Mutations in a nanobody designed against a bacterial C_GCAxxG_C_C family protein

Target sequence: MYEDKHKGCARCTVAALQDAIDFIPADEALFRTASCLDGGATPDNSASCGAFTGSGMVIGWLCGTERFGDNSLSHELIHKVHKRFKEEHGSVICKKVRKSADGKCPEVVGMAAKWTAEILLRQFAQYE

Starting nanobody sequence: EVQLVESGGGLVQAGGSLRLSCVASGITSGLYNMAWYRQPPGNERDWVATILRRGTAYADSVKGRFTVSRDNAKNTLYLQMNSLEPEDTATYYCWDIQRKIWGQGTLVTVSS

Folding the sequences together gives this model.
């Protein structure tokens, strides 16, 4: 059963990407593995924002290679998402991103999903 | 050194089918993030389809007619083309997204 999309920033980011892009399949296992990354993965929100890590999980799930394989493409893509976070919030750390967004984490999730979707479509559905 | 070689192109009547292959050599890992492009005579190279580790994407003009797939045991990427139209006439190229390597191309001509 699909849970409320607005609960948990990492899970919501994964769900938003699965809904927005046809070639990102609705995979329950991928969604559930994001659950531990919500809320900055720490009691004090001192680790990475779930919108950032959730984006990374989708990227890696889509285009990560075999074990010990070349990871350069997935790294390139998550670095682009990281750049957007730095430009918008100055950080990927949960509590700093929350402060930058005046506590509006659903907007952070929405924008991160948008950035990640744009990056993926540009990379995989258009020639550069 | 990695090389991509396309084959399977040829002349086919409208409504027909054709299966293109792209064989990779010099690769010790599988083909994961690959695409097909096509270049109609005298025109720019257009995106056709992409295949990732998990998932595929298609240009609107080919959705429902073309299917991209791969066989990593053979280091081969495929493009199954059905319900071909004269507008599908082009040289078809495979593209390795990470390595930024093009194949040599295989010509597909669709006659009415």
């Amino acid at each position: 059963m699909y849970e409320d999309k607005h609960k948990g920033c990492a899970r919501c980011t994964v769900a938003a990407l699965q809904d927005a892009i046809d070639f990102i399949p609705a995979d329950e296992a991928l969604f559930r593995t994001a659950s531990c990354l919500d809320g900055g993965a720490t009691p004090d929100n001192s680790a990475s924002c779930g919108a950032f890590t959730g984006s990374g999980m989708v990227i890696g799930w889509l285009c990560g290679t075999e074990r010990f394989g070349d990871n350069s493409l997935s790294h390139e893509l998550i670095h682009k998402v990281h750049k957007r976070f730095k430009e918008e919030h100055g950080s990927v750390i949960c509590k700093k991103v929350r402060k930058s967004a005046d506590g509006k984490c659903p907007e952070v999730v929405g924008m991160a999903a948008k950035w990640t979707a744009e990056i993926l479509l540009r990379q995989f559905a258009q020639y550069e | 050194e990695v090389q991509l070689v396309e084959s399977g192109g040829g002349l086919v009547q409208a409504g027909g089918s054709l299966r293109l292959s792209c064989v990779a050599s010099g690769i010790t890992s599988g083909l994961y993030n690959m695409a097909w492009y096509r270049q109609p005579p005298g025109n720019e190279r257009d995106w056709v389809a992409t295949i990732l580790r998990r998932g595929t994407a298609y240009a609107d003009s080919v959705k429902g007619r073309f299917t991209v797939s791969r066989d990593n045991a053979k280091n081969t990427l495929y493009l199954q083309m059905n319900s071909l139209e004269p507008e599908d006439t082009a040289t078809y190229y495979c593209w390795d997204i990470q390595r930024k390597i093009w194949g040599q191309g295989t010509l597909v001509t669709v006659s009415s």

The site spans helical target residues (Trp61, Leu62, Cys63, Leu73, Phe124) and loop residues (Phe23, Gly64, Thr65, Glu66, Asp70). All three binder CDRs and part of the framework contact it. Numbering is sequential along each chain, not by an antibody scheme.

All structures and effects below are computed predictions, untested by experiment. Each variant is compared with the template, the best design so far, and its mutations are kept only if it becomes the new template.

1. R54K/T56H/Q98M is expected to weaken binding greatly. In the template, CDR2 Arg54 lies against target Trp61, Thr56 grazes target Phe23, and CDR3 Gln98 hydrogen-bonds to target Asp70. Methionine cannot replace that bond, but the variant has no reliable pose and the three effects cannot be separated.

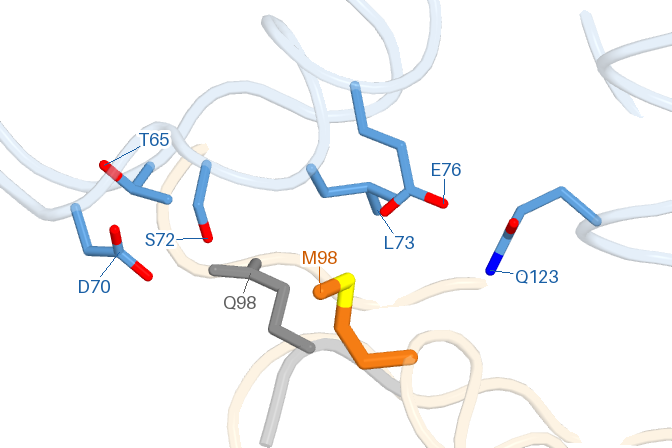
Q98M near target Asp70 and Leu73, with the old side chain gray, the new one orange and target residues blue. These views use one predicted model apiece and draw its polar contacts as dashes; the text counts only contacts that most of the models share.

2. For N33Y/R54S/A57L, the predicted binding outlook is negative. CDR1 Asn33 originally hydrogen-bonds to the backbone of target Cys63, and CDR2 Ala57 touches target Phe23. Larger side chains may crowd these spots, while serine offers target Trp61 less surface than arginine. The model settles on no pose to check this against.

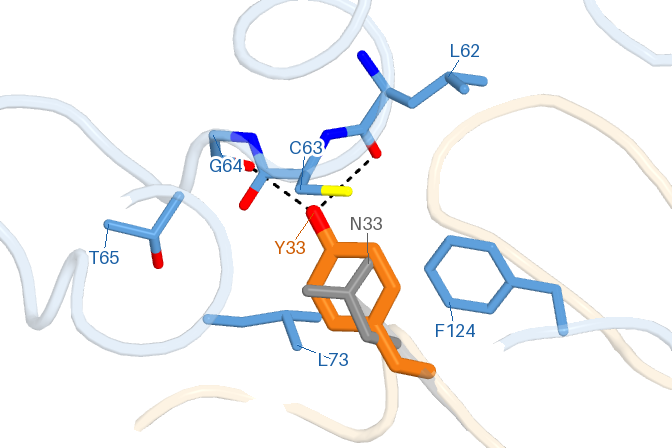
N33Y near target Cys63 and Leu73.

3. The binder with R54G/Q98N is predicted to underperform the template. Glycine removes the side chain beside target Trp61, and asparagine shortens the amide that reaches target Asp70. Either could matter, and the variant's placement is too uncertain to tell.

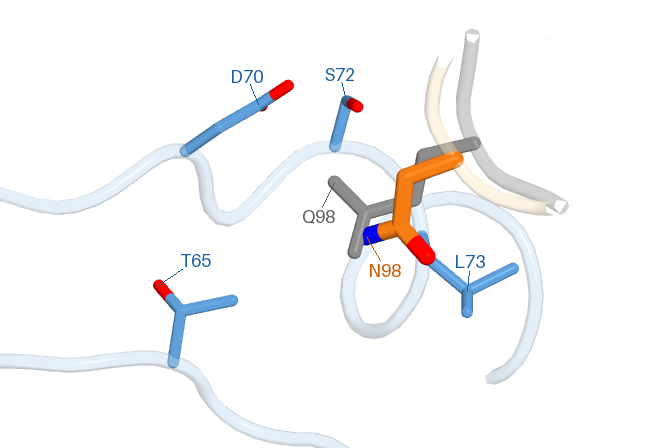
Q98N near target Asp70 and Leu73, with the variant laid onto the template's pose.

4. The Y32K variant's affinity is estimated to be far lower than the template's. CDR1 Tyr32 rests on target Thr65 and Glu66 and hydrogen-bonds to the latter. Lysine could in principle pair with the glutamate, yet no dependable pose emerges, suggesting that charge is no substitute for the ring.

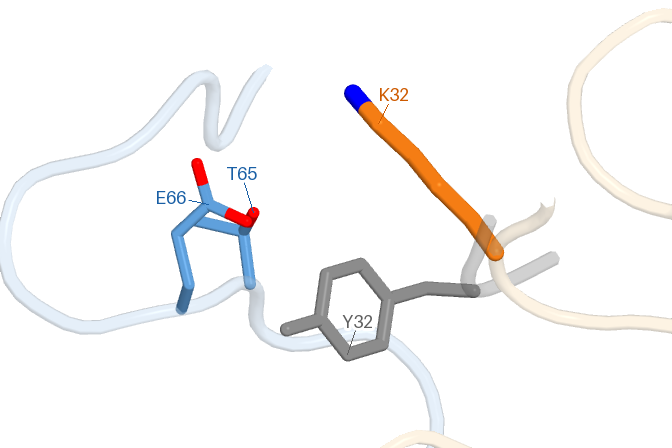
Y32K beside target Thr65 and Glu66.

5. The prediction is that N33F/R53G/T56S weakens binding. Phenylalanine cannot make Asn33's hydrogen bond to target Cys63. Glycine strips out the CDR2 Arg53 side chain, which bonds to the backbone of target Gly64 and Thr65, and may loosen the loop. Without a trustworthy pose, these explanations remain tentative.

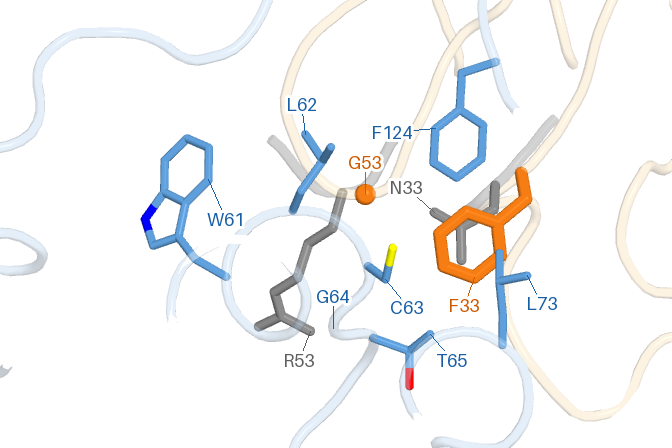
N33F/R53G near target Leu62, Cys63, Gly64 and Thr65.

6. Y32Q/Q98R is expected to weaken binding. Glutamine can hydrogen-bond but lacks the flat face that Tyr32 presents to target Thr65 and Glu66. Arginine might complement target Asp70, but the variant is not placed reliably and there is no evidence of such a pair.

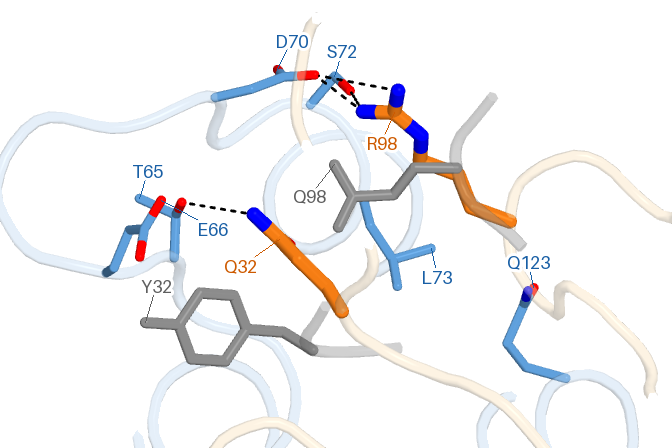
Y32Q/Q98R near target Thr65, Glu66, Asp70 and Leu73.

7. For Y32E, the predicted binding outlook is strongly negative. An acid replaces the ring beside target Glu66, and the pose becomes uncertain. Repulsion may contribute, but lysine also fares badly here, so lost tyrosine contacts are the likelier common cause.

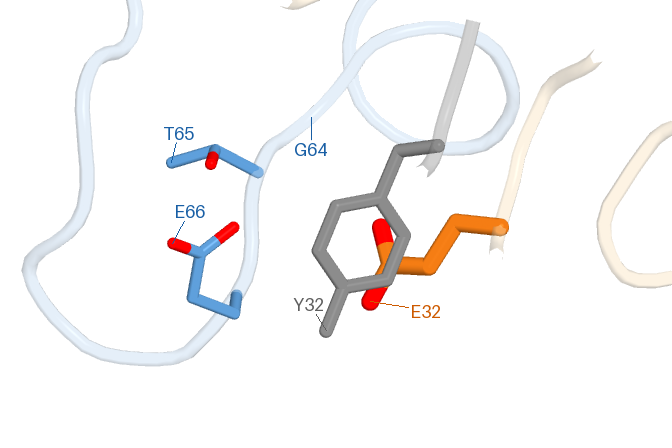
Y32E beside target Gly64, Thr65 and Glu66.

8. The binder with Y32G is predicted to underperform the template. No side chain remains to meet target Thr65 and Glu66, and no clear pose results. The penalty is smaller than with lysine or glutamate, suggesting that either charge adds to the cost of losing the ring.

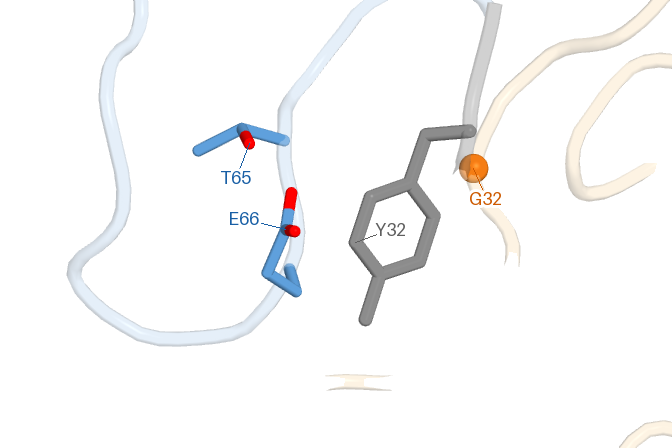
Y32G beside target Thr65 and Glu66.

9. The L52E/G55A variant's affinity is estimated to be far lower than the template's. CDR2 Leu52 sits against target Leu62 and Phe124, whereas Gly55 only brushes target Phe23. Burying a carboxylate in this nonpolar patch would be costly, although the mutations are paired and the variant lacks a credible pose.

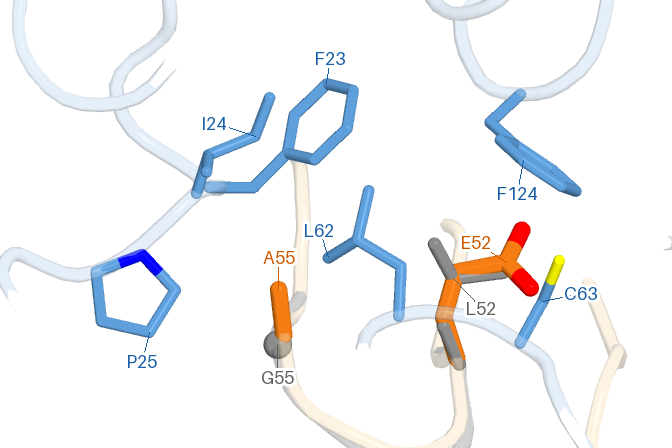
L52E/G55A near target Phe23, Leu62 and Phe124, with the variant laid onto the template's pose.

10. The prediction is that S29Y/L52F/I97F strengthens binding. In CDR1, Tyr29 reaches target Glu66 and Gly69, where serine has no steady contact. Phe52 keeps target Leu62 and Phe124 and adds Phe23. In CDR3, Phe97 keeps target Phe124 and trades Leu73 for Gln123. Broader aromatic packing plausibly outweighs the loss of binder Arg54's backbone bond to target Leu62, though no single mutation can be credited. This variant becomes the template.

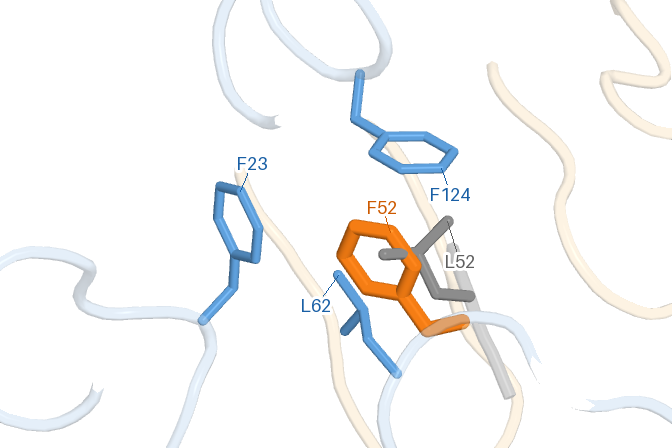
L52F among target Phe23, Leu62 and Phe124.

11. K100Y is expected to weaken binding. CDR3 Lys100 forms a salt bridge with target Glu76, which tyrosine replaces with a hydrogen bond. Binder Arg53 gains packing on target Thr65, but this apparently does not repay the lost charge pairing.

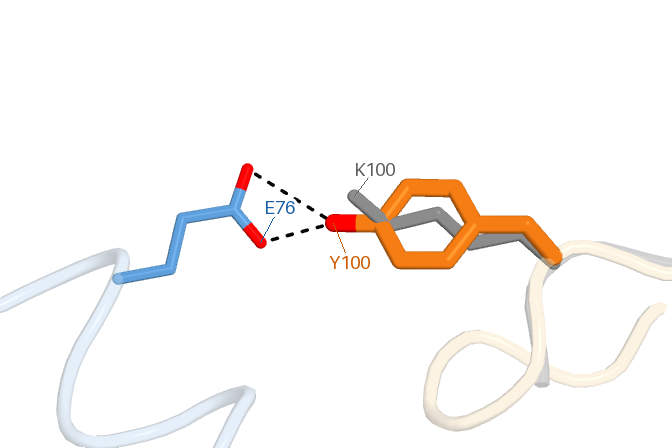
K100Y beside target Glu76.

12. For Y29L/A57P/F97Y, the predicted binding outlook is negative. Leu29 only skims target Glu66, and binder Tyr32 loses its packing on target Thr65 and Glu66. Pro57 still meets target Phe23, while Tyr97 adds contact with target Leu73 and a hydrogen bond to the Gln123 backbone. The CDR1 losses may outweigh these gains.

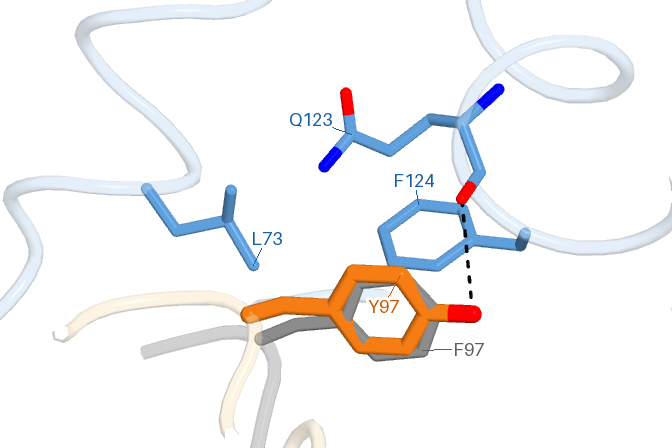
F97Y near target Leu73, Gln123 and Phe124.

13. The binder with Y29F/R53L/F97V is predicted to underperform the template. Phe29, lacking the hydroxyl, keeps only a faint contact with target Glu66. Leu53 touches target Thr65 but cannot keep arginine's hydrogen bond to its backbone. Val97 retains target Gln123 and Phe124 and adds Leu73, so the lost polar groups are plausible, though unisolated, causes.

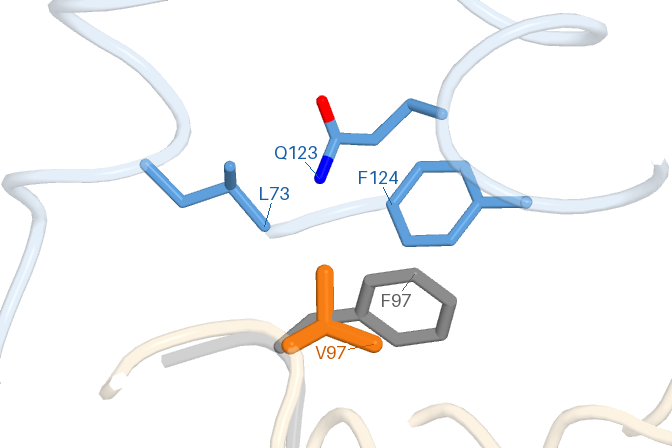
F97V near target Leu73, Gln123 and Phe124.

14. The R54Y variant's affinity is estimated to be close to the template's. Tyrosine lies against target Trp61 as arginine does, suggesting that a broad, flat group suffices with or without a charge. The template keeps Arg54.

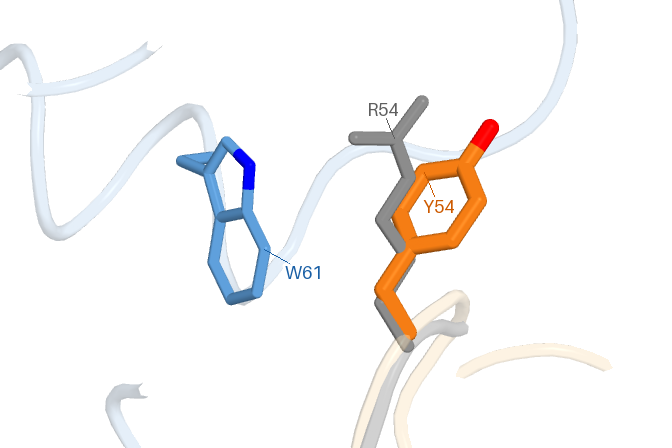
R54Y against target Trp61.

15. The prediction is that Y32L/F52I weakens binding. Leu32 keeps target Thr65 but loses Glu66, and Ile52 keeps target Phe23 and Phe124 but loses Leu62. Binder Asn33 shifts its hydrogen bond from the target's Cys63 backbone to Leu62, and Ala57 leaves target Phe23. Despite some new contacts nearby, the aliphatic pair appears to cover the site less well than the rings.

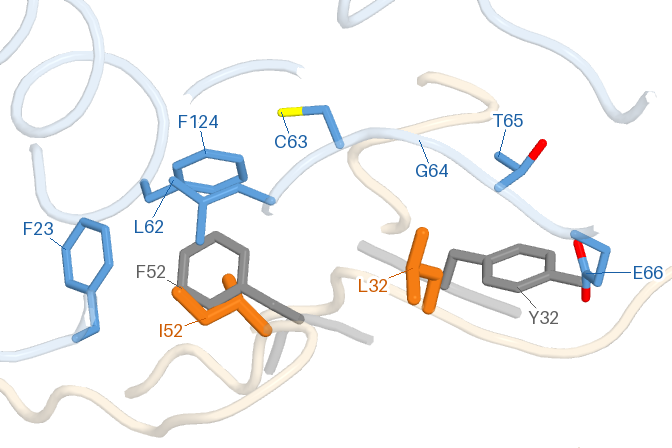
Y32L/F52I near target Phe23, Leu62, Thr65, Glu66 and Phe124.

16. T50N is expected to weaken binding. Like CDR2 Thr50, asparagine packs against target Phe124 and hydrogen-bonds to its backbone, so the contacts do not explain the decline. Threonine's compact, branched shape may simply fit better.

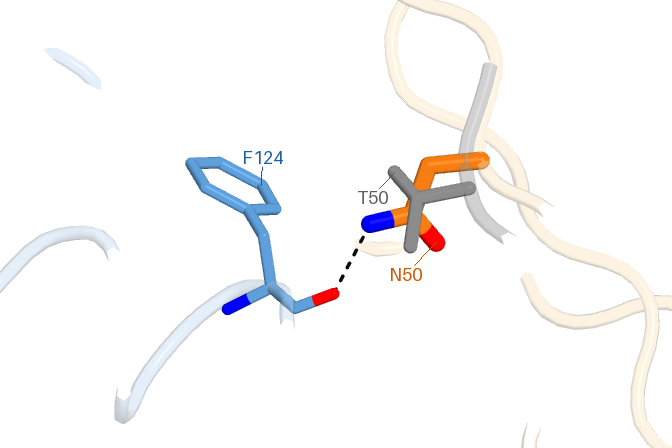
T50N beside target Phe124.

17. For A57V, the predicted binding outlook is positive. Valine keeps the contact with target Phe23 and offers it more nonpolar surface. Elsewhere, binder Tyr29 gains packing and a hydrogen bond with target Asp70, while Tyr32 loses packing on target Glu66 and Asn33 switches its bond from target Cys63 to Leu62. The benefit may therefore be partly indirect. This variant becomes the template.

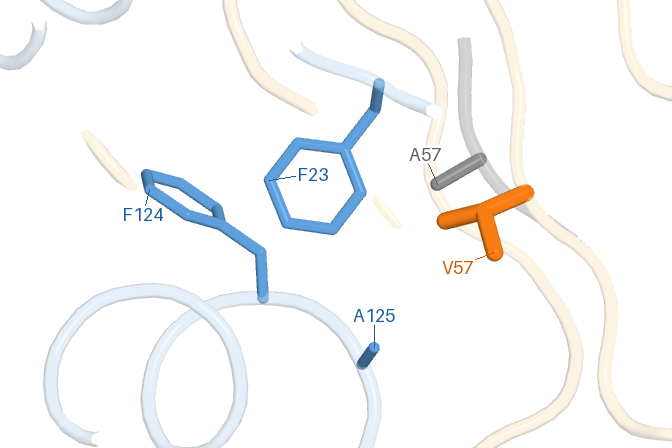
A57V near target Phe23, Phe124 and Ala125.

18. The binder with R53N/G55A is predicted to outbind the template. Asn53 gives up arginine's bond to the target's Gly64 backbone, and both new CDR2 residues touch the target only lightly. Binder Arg54 also loses a salt bridge with target Asp27. However, Tyr32 regains packing on target Glu66 and Asn33 returns to target Cys63, so the pair may act by letting CDR1 seat better. This variant becomes the template.

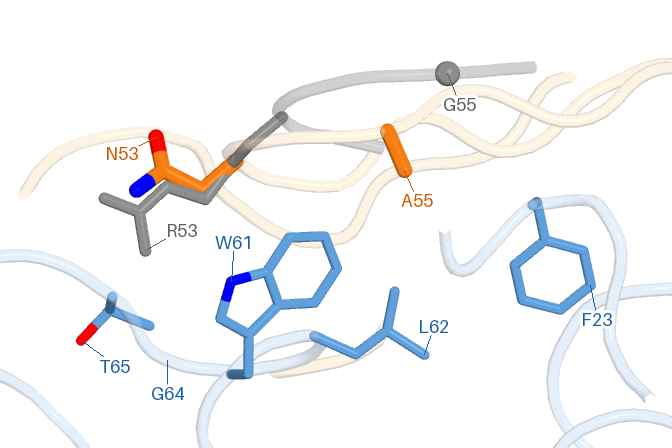
R53N/G55A near target Phe23, Leu62, Gly64 and Thr65.

19. The G30A/T50I variant's affinity is estimated to be far lower than the template's. The backbone of CDR1 Gly30 hydrogen-bonds to target Glu66, an arrangement that an added methyl could disturb. Isoleucine lacks the hydroxyl with which Thr50 bonds to the target's Phe124 backbone. No convincing pose forms, and either mutation could be responsible.

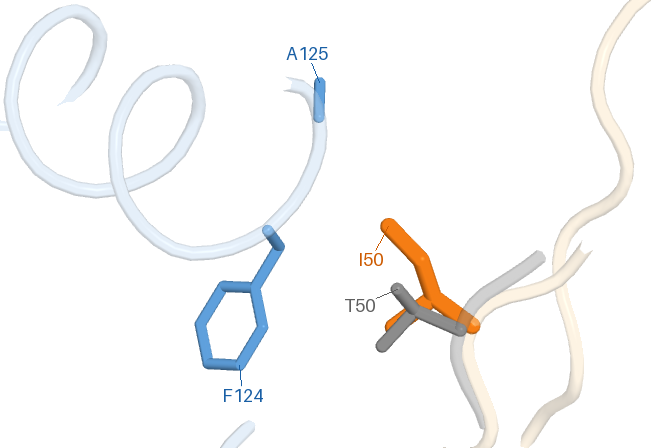
T50I near target Phe124 and Ala125.

The best design is variant 18, which carries S29Y/L52F/R53N/G55A/A57V/I97F. It is predicted to bind far better than the starting nanobody, and its modelled interface is moderately confident.

Final sequence: EVQLVESGGGLVQAGGSLRLSCVASGITYGLYNMAWYRQPPGNERDWVATIFNRATVYADSVKGRFTVSRDNAKNTLYLQMNSLEPEDTATYYCWDFQRKIWGQGTLVTVSS

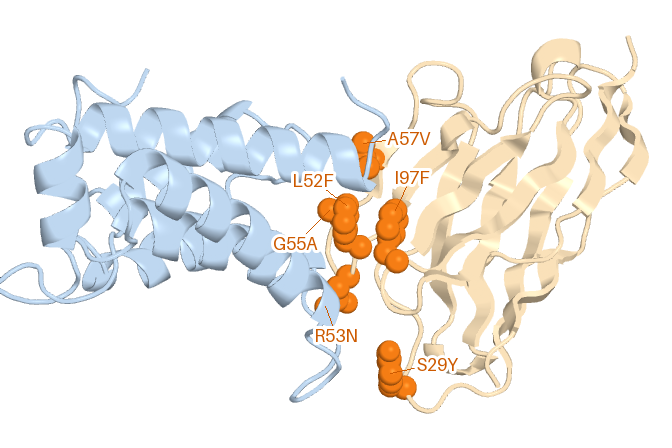
The final complex, with the target pale blue, the binder pale orange and side chains that differ from the start shown as orange spheres.

Against this target, the predictions favor nonpolar coverage of the patch formed by Phe23, Leu62 and Phe124. The binder supplies it with Phe52 and Phe97, both introduced alongside Tyr29, and with Val57, which helps on its own. Binder Thr50 and framework Trp47 pack against target Phe124 and hydrogen-bond to its backbone. Target Trp61 accepts either arginine or tyrosine at binder position 54.

Along the polar part of the site, the predictions favor binder Tyr32 and the Gly30 backbone at target Glu66, Asn33 at the target's Cys63 backbone, Tyr29 and Gln98 at target Asp70, and a positive Lys100 at target Glu76. Binder Asn53 and Ala55 are favored as a pair despite little direct contact.

The clearest changes to avoid are replacing binder Tyr32, especially with a charged residue, and exchanging Lys100 for tyrosine or Thr50 for asparagine. An acid at binder position 52, aromatics at 33 and the G30A/T50I pair also look unfavorable, though that evidence comes only from combined mutations.